The target is the bacterial phosphocarrier protein HPr.

Target sequence: MKEVKVKVVNPTGLHARPASLLVKEAAKYKSSITLTKNGKDYNAKSIMSVMAMGAAMGEELVLKVNGEDEDVAVTTIKNLIESFKD

Starting minibinder sequence: DEDEEFATLAELLKAEADDPAEFEDFKASLAKMERKVDGIPDPRDRRFFKRLIAAAREERDRVERERAQ

Structure prediction before any mutation:
């Protein structure tokens, strides 16, 4: 299991297009991928979960990845979240 | 474009609603989105989010009708 901190950097946050891109990328991995915001866990492979989480610019999330491909998945998902531009 | 983004998300919504293991969490997430939507500051994002909520409500209602049979 890998656990890292990730910061939302884009002005609109993880809404609409960023949420769609995140879910589509997360779905490529066999590992479970969880984002924790304010002590609540959200499934990064669920569009409903990510949209309901609604992480805003400047918020810090905990990214938890557990599975056979966790090393690649944690790196890729962290980089993706931190690369979004509006 | 917004229509392409919506179509992609609508397919994901349908798949989540059809998964029995995910359906209760789907409904909880929909309720949370409904409570947050009017607080979205950008009117374009707010309209897009409302469109997703409408689609998610249709999928919820469809699945519940099917389960009642």

All structures and binding effects described here are computed, not measured.

## Trial 1: E16L+F26G

Binder E16 hydrogen-bonds to target S46 and the backbone of I47 and M48, while binder F26 rests against M48. Think of E16L+F26G as a large downgrade to predicted binding. No reliable pose emerges. Leucine cannot make those hydrogen bonds and glycine has no side chain to pack, so either replacement could be responsible.

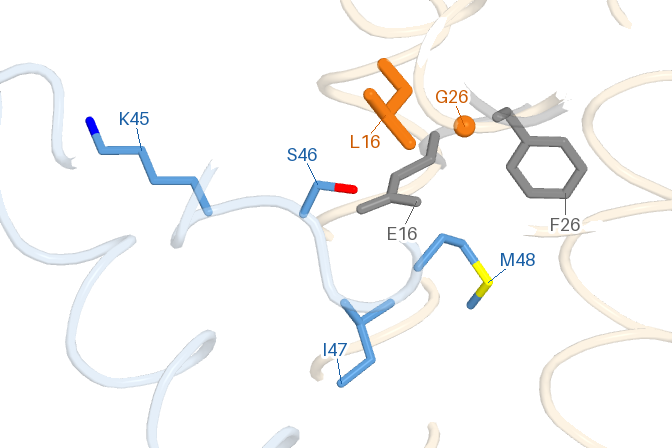
E16L+F26G beside target S46, I47 and M48, with old side chains gray, new ones orange and target residues blue. Throughout, dashed lines are the polar contacts of just the one model drawn; the text goes by what most predictions agree on, which may be fewer bonds.

## Trial 2: E5D

Binder E5 lies against target R17 and forms a salt bridge with it. Predicted outcome for E5D: essentially no change in affinity. Aspartate pairs with target R17 and K24, suggesting that a shorter acid serves about equally well. The starting design remains the parent, the best design so far.

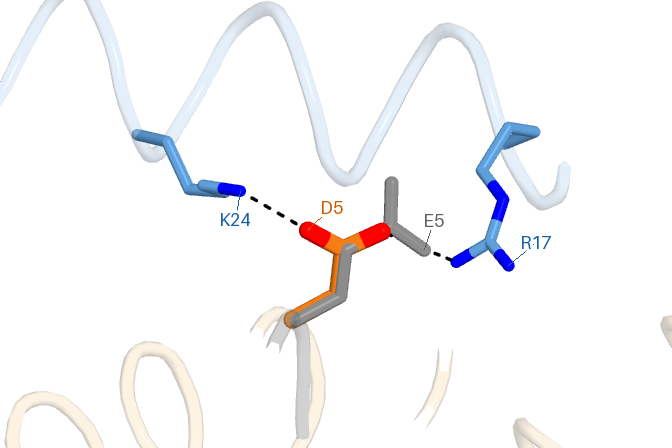
E5D near target R17 and K24, with the old binder laid onto the new pose.

## Trial 3: E16M+F48L

Binder E16 hydrogen-bonds to the target's S46–M48 stretch, and binder F48 touches target A16. Once E16M+F48L is made, the modelled interaction is undermined. The binder cannot be placed with confidence. Losing the glutamate's hydrogen bonds is a plausible cause, though F48L may contribute.

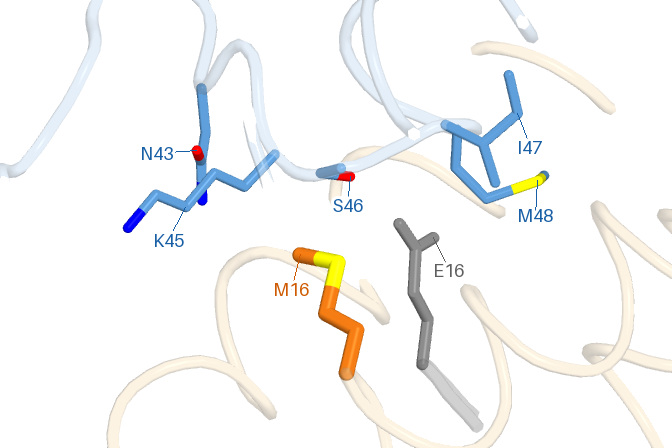
E16M beside target S46, I47 and M48.

## Trial 4: S29D

Binder S29, in helix 2, touches target M48. The S29D replacement is roughly neutral for predicted affinity and is not kept. Aspartate also reaches target S49 and A52, but the cost of partly burying a charge may cancel the extra contact.

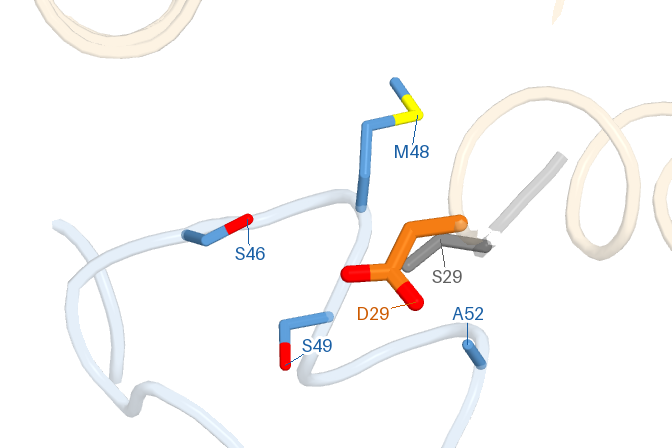
S29D with target M48, S49 and A52.

## Trial 5: E5K+E16Y

Here E5K+E16Y is examined, changing the binder's partners for target R17 and the S46–M48 stretch. Predicted binding is greatly diminished, and no dependable pose results. Lysine may repel R17, and tyrosine probably cannot reproduce the glutamate's hydrogen bonds, but the effects are not separated.

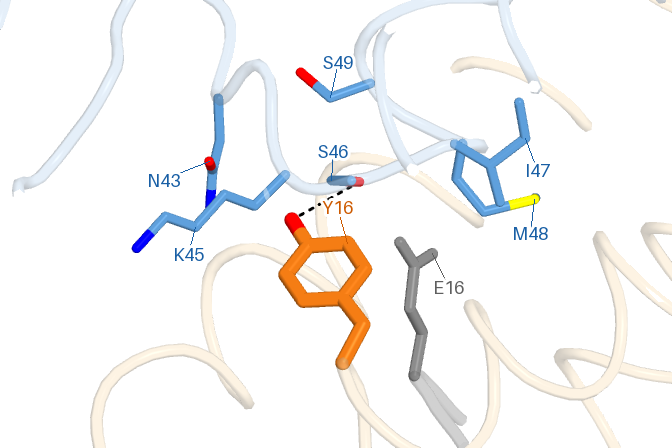
E16Y beside target K45, S46, I47 and M48.

## Trial 6: F49K

Binder F49, in helix 3, leans on target M51. Incorporating F49K is expected to boost affinity greatly, and this variant becomes the parent. Lysine still touches M51, while helix 1 rearranges its contacts, with binder L12 taking over target S20 and K24. The contacts do not fully explain the gain, though a flexible chain with a polar tip may suit this spot better than a hydrophobic one.

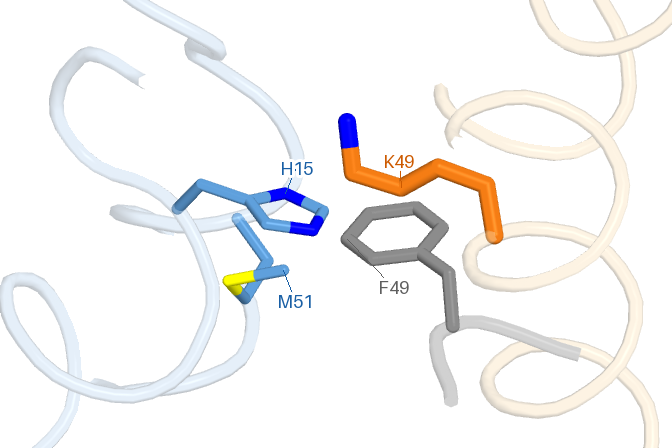
F49K near target H15 and M51.

## Trial 7: E5D+D45I

In the parent, binder E5 touches target A16 and R17, while binder D45 has no consistent partner. Think of E5D+D45I as a large upgrade to predicted binding. Both replacements carry forward.

Binder D5 stays against target R17, binder I45 meets target H15, and binder K49 gains a hydrogen bond to the target's M51 backbone. Since E5D alone is neutral on the earlier parent, hydrophobic cover for H15 is the likelier explanation, although D45I is not tested alone.

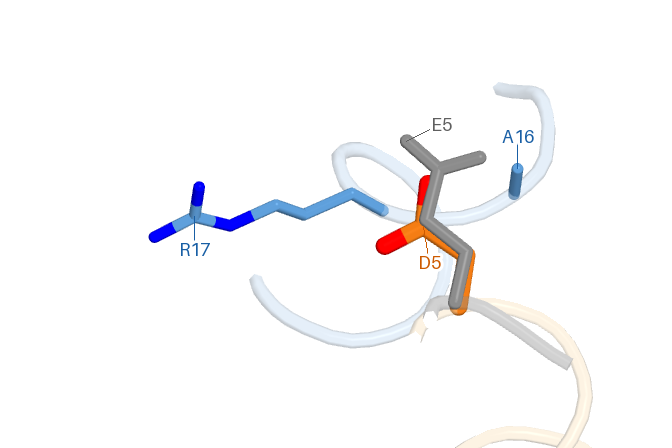
E5D next to target A16 and R17.

## Trial 8: L9F

Binder L9 sits among target A16, S20, I47 and M51. Predicted outcome for L9F: a large loss of affinity. The ring also reaches target A19, but binder L12 leaves target K24 and binder F48 leaves target H15. Its bulk may push neighbouring side chains out of place.

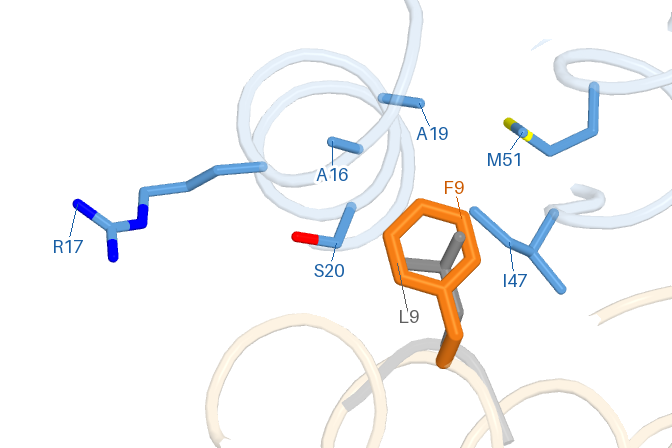
L9F among target A16, A19, S20, I47 and M51.

## Trial 9: L9Y

Tyrosine replaces the same binder leucine, between target A16, S20, I47 and M51. Once L9Y is made, the computed interaction is severely undermined. Tyrosine hydrogen-bonds to the A16 backbone, yet binder K32 and K36 lose target A52, and binder F48 loses target H15. An aromatic ring again seems too large, even with an added hydrogen bond.

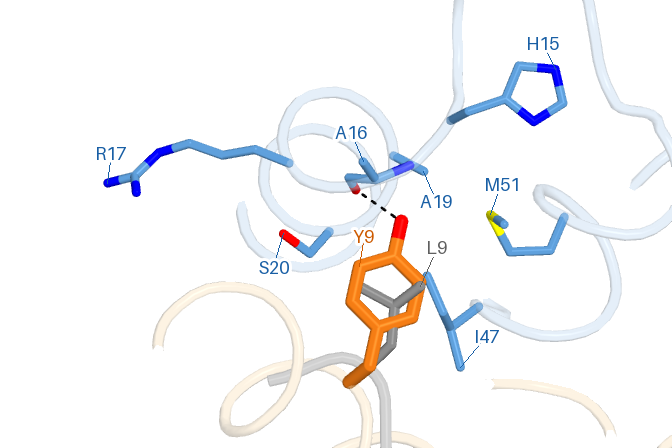
L9Y among target A16, S20, I47 and M51.

## Trial 10: T8H+K49L

Binder T8 grazes target S20 and K24, while binder K49 lies along target M51 and hydrogen-bonds to its backbone. The T8H+K49L pair sharply reduces predicted affinity. Histidine settles against K24, but leucine loses the hydrogen bond and hardly reaches M51. That loss is a likely cause, though T8H cannot be excluded.

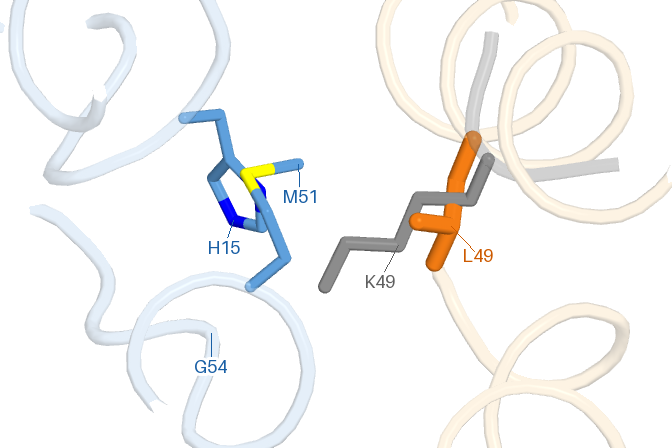
K49L near target H15, M51 and G54.

## Trial 11: L13E+F48W

Here L13E+F48W is examined. Binder L13 contacts target M48, and binder F48 covers target H15 and A16. Modelled binding is greatly diminished, and the pose is uncertain. A charge beside the methionine, an oversized ring beside the histidine, or both could be to blame.

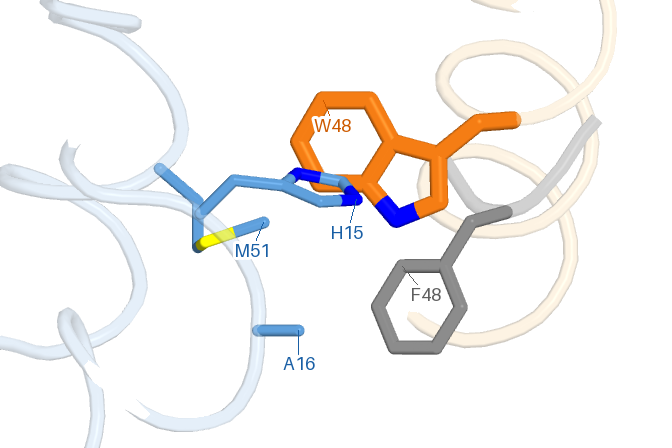
F48W near target H15, A16 and M51, with the variant laid onto the parent's pose.

## Trial 12: A56L

Binder A56, in helix 3, touches target M48. Incorporating A56L is predicted to reduce affinity greatly. Leucine keeps that contact, but binder L30, F48 and L52 part from target M48, H15 and M51, respectively. The larger side chain probably wedges a tightly packed region apart.

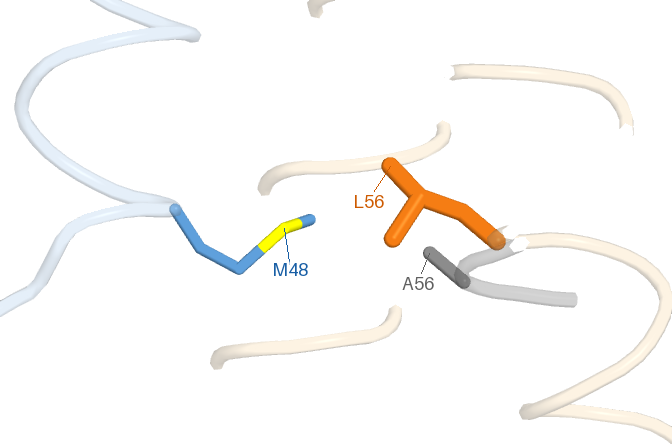
A56L against target M48.

## Trial 13: L12R

Binder L12 lies across target S20, K24 and I47. Think of L12R as a downgrade to predicted binding. Arginine retains K24 and I47 but loses S20. It brings a positive charge near the target's lysine and is probably a poorer match for the hydrophobic I47.

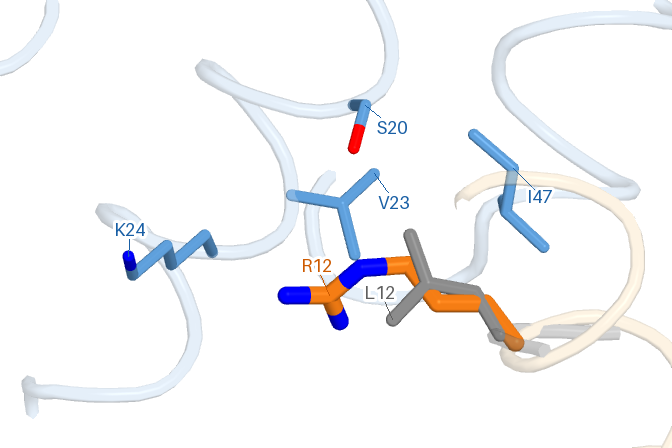
L12R with target S20, K24 and I47.

## Trial 14: L9I+K32E

Binder L9 contacts target A16, S20, I47 and M51, and binder K32 touches target A52. Predicted outcome for L9I+K32E: a gain of affinity. This variant becomes the parent.

Isoleucine keeps only A16 and I47. Glutamate retains A52, forms a salt bridge with target K40, and both packs against and hydrogen-bonds to target Y42. Charge complementarity is a plausible reason for the gain, but neither replacement is isolated.

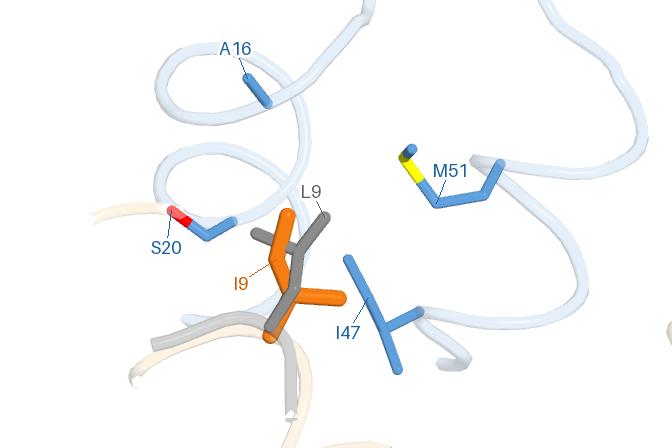
L9I among target A16, S20, I47 and M51.

## Trial 15: M33L+K49M

Binder M33 spans target M48, M51 and A52. Binder K49 touches target H15 and M51, hydrogen-bonding to the latter's backbone. Once M33L+K49M is made, the predicted interaction is weakened. Leucine no longer reaches M48, and methionine keeps the lysine's packing without its hydrogen bond. Either loss could account for the result.

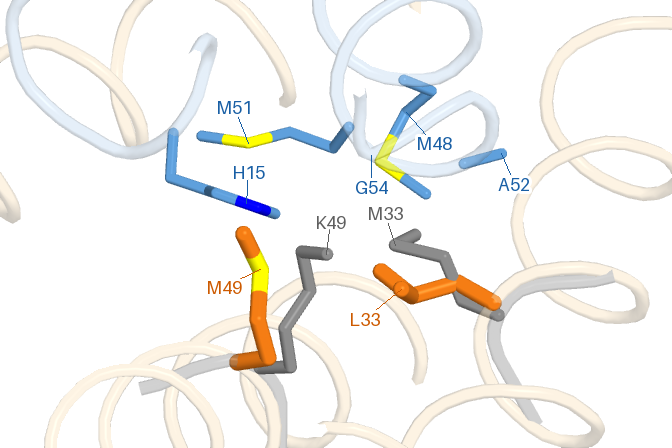
M33L+K49M with target H15, M48, M51 and A52.

## Trial 16: S29W

Binder S29 sits against target M48. The S29W replacement greatly reduces computed affinity. Tryptophan hydrogen-bonds to the M48 backbone and extends to target M51, but binder E32 loses its bonds to target K40 and Y42, and binder L13 leaves M48. Since the smaller aspartate is tolerated on an earlier parent, bulk is the likely problem.

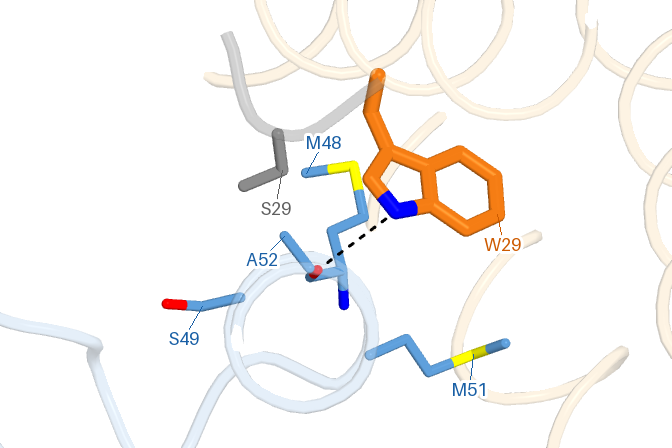
S29W beside target M48, M51 and A52.

## Trial 17: L30D+I45W

Here L30D+I45W is examined. Binder L30 only brushes target M48, and binder I45 rests on target H15. Predicted binding is greatly diminished. Aspartate contacts M48, while tryptophan moves to target T12 and A16, and binder F48 and K49 also lose H15. Both a charge against the methionine and an uncovered histidine may be costly.

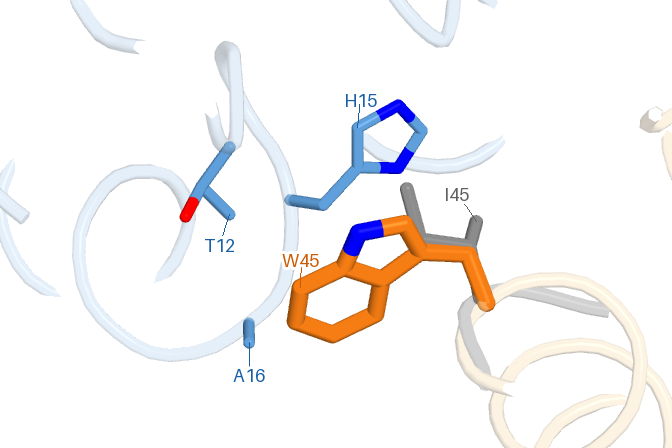
I45W near target T12, H15 and A16.

## Trial 18: E16L+L52W

Binder E16 hydrogen-bonds to target S46 and the I47 backbone, and binder L52 touches target M51. Incorporating E16L+L52W is expected to reduce affinity sharply. Leucine lies against target S46 and M48 without hydrogen bonds, while tryptophan spreads over target I47, M48 and M51. The extra packing apparently cannot make up for the lost bonds, and may itself cause crowding.

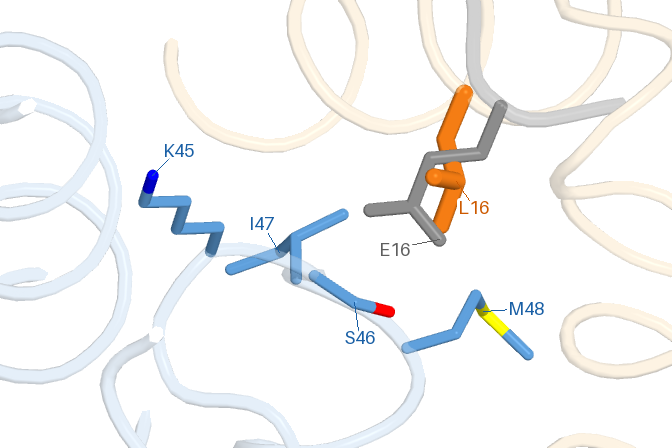
E16L beside target S46, I47 and M48.

## Trial 19: E16D+F26A

Binder E16 and F26 both touch target M48, and E16 hydrogen-bonds to target S46 and the I47 backbone. Think of E16D+F26A as a downgrade to predicted binding. Aspartate preserves those bonds and adds another to the M48 backbone, but stops packing against M48, which alanine scarcely reaches. Thinner packing around this methionine, from either replacement, is the likely cost.

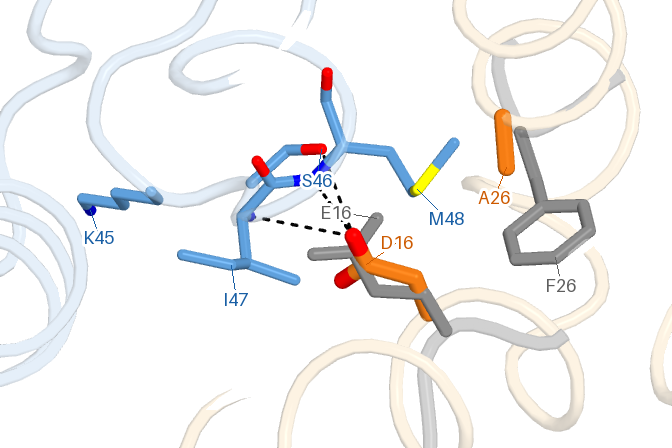
E16D+F26A beside target S46, I47 and M48.

## The best design

The best design is the trial 14 variant, which carries E5D+L9I+K32E+D45I+F49K. It is predicted to bind far better than the start, and its interface is modelled with confidence.

Final sequence: DEDEDFATIAELLKAEADDPAEFEDFKASLAEMERKVDGIPDPRIRRFKKRLIAAAREERDRVERERAQ

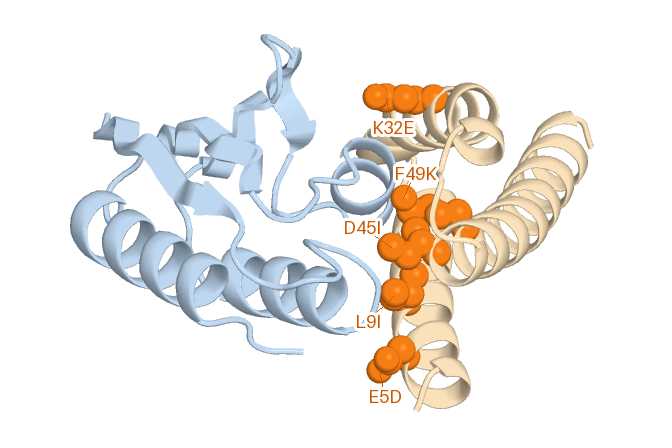
The whole final complex, with the target pale blue, the binder pale orange and side chains that differ from the start as orange spheres.

## What HPr wants from a binder

The predictions favor close hydrophobic packing around target I47, M48 and M51. Binder I9 and L12 cover I47, binder L13, F26, M33 and A56 surround M48, and binder M33, F48 and L52 meet M51. Beside this patch, binder I45 and F48 cover target H15.

They also favor specific polar partners around that core: glutamate at binder position 16 for target S46 and the adjoining backbone, and lysine at position 49 for the target's M51 backbone. Acids at binder positions 5 and 32 complement target R17 and K40.

The predictions argue against aromatic rings at binder position 9, tryptophan at 29, leucine at 56 and arginine at 12. Acids at positions 13 and 30, and removal of binder E16 or K49, also look unfavorable, although that evidence comes from paired replacements. A larger side chain that gains contacts of its own often costs its neighbours theirs.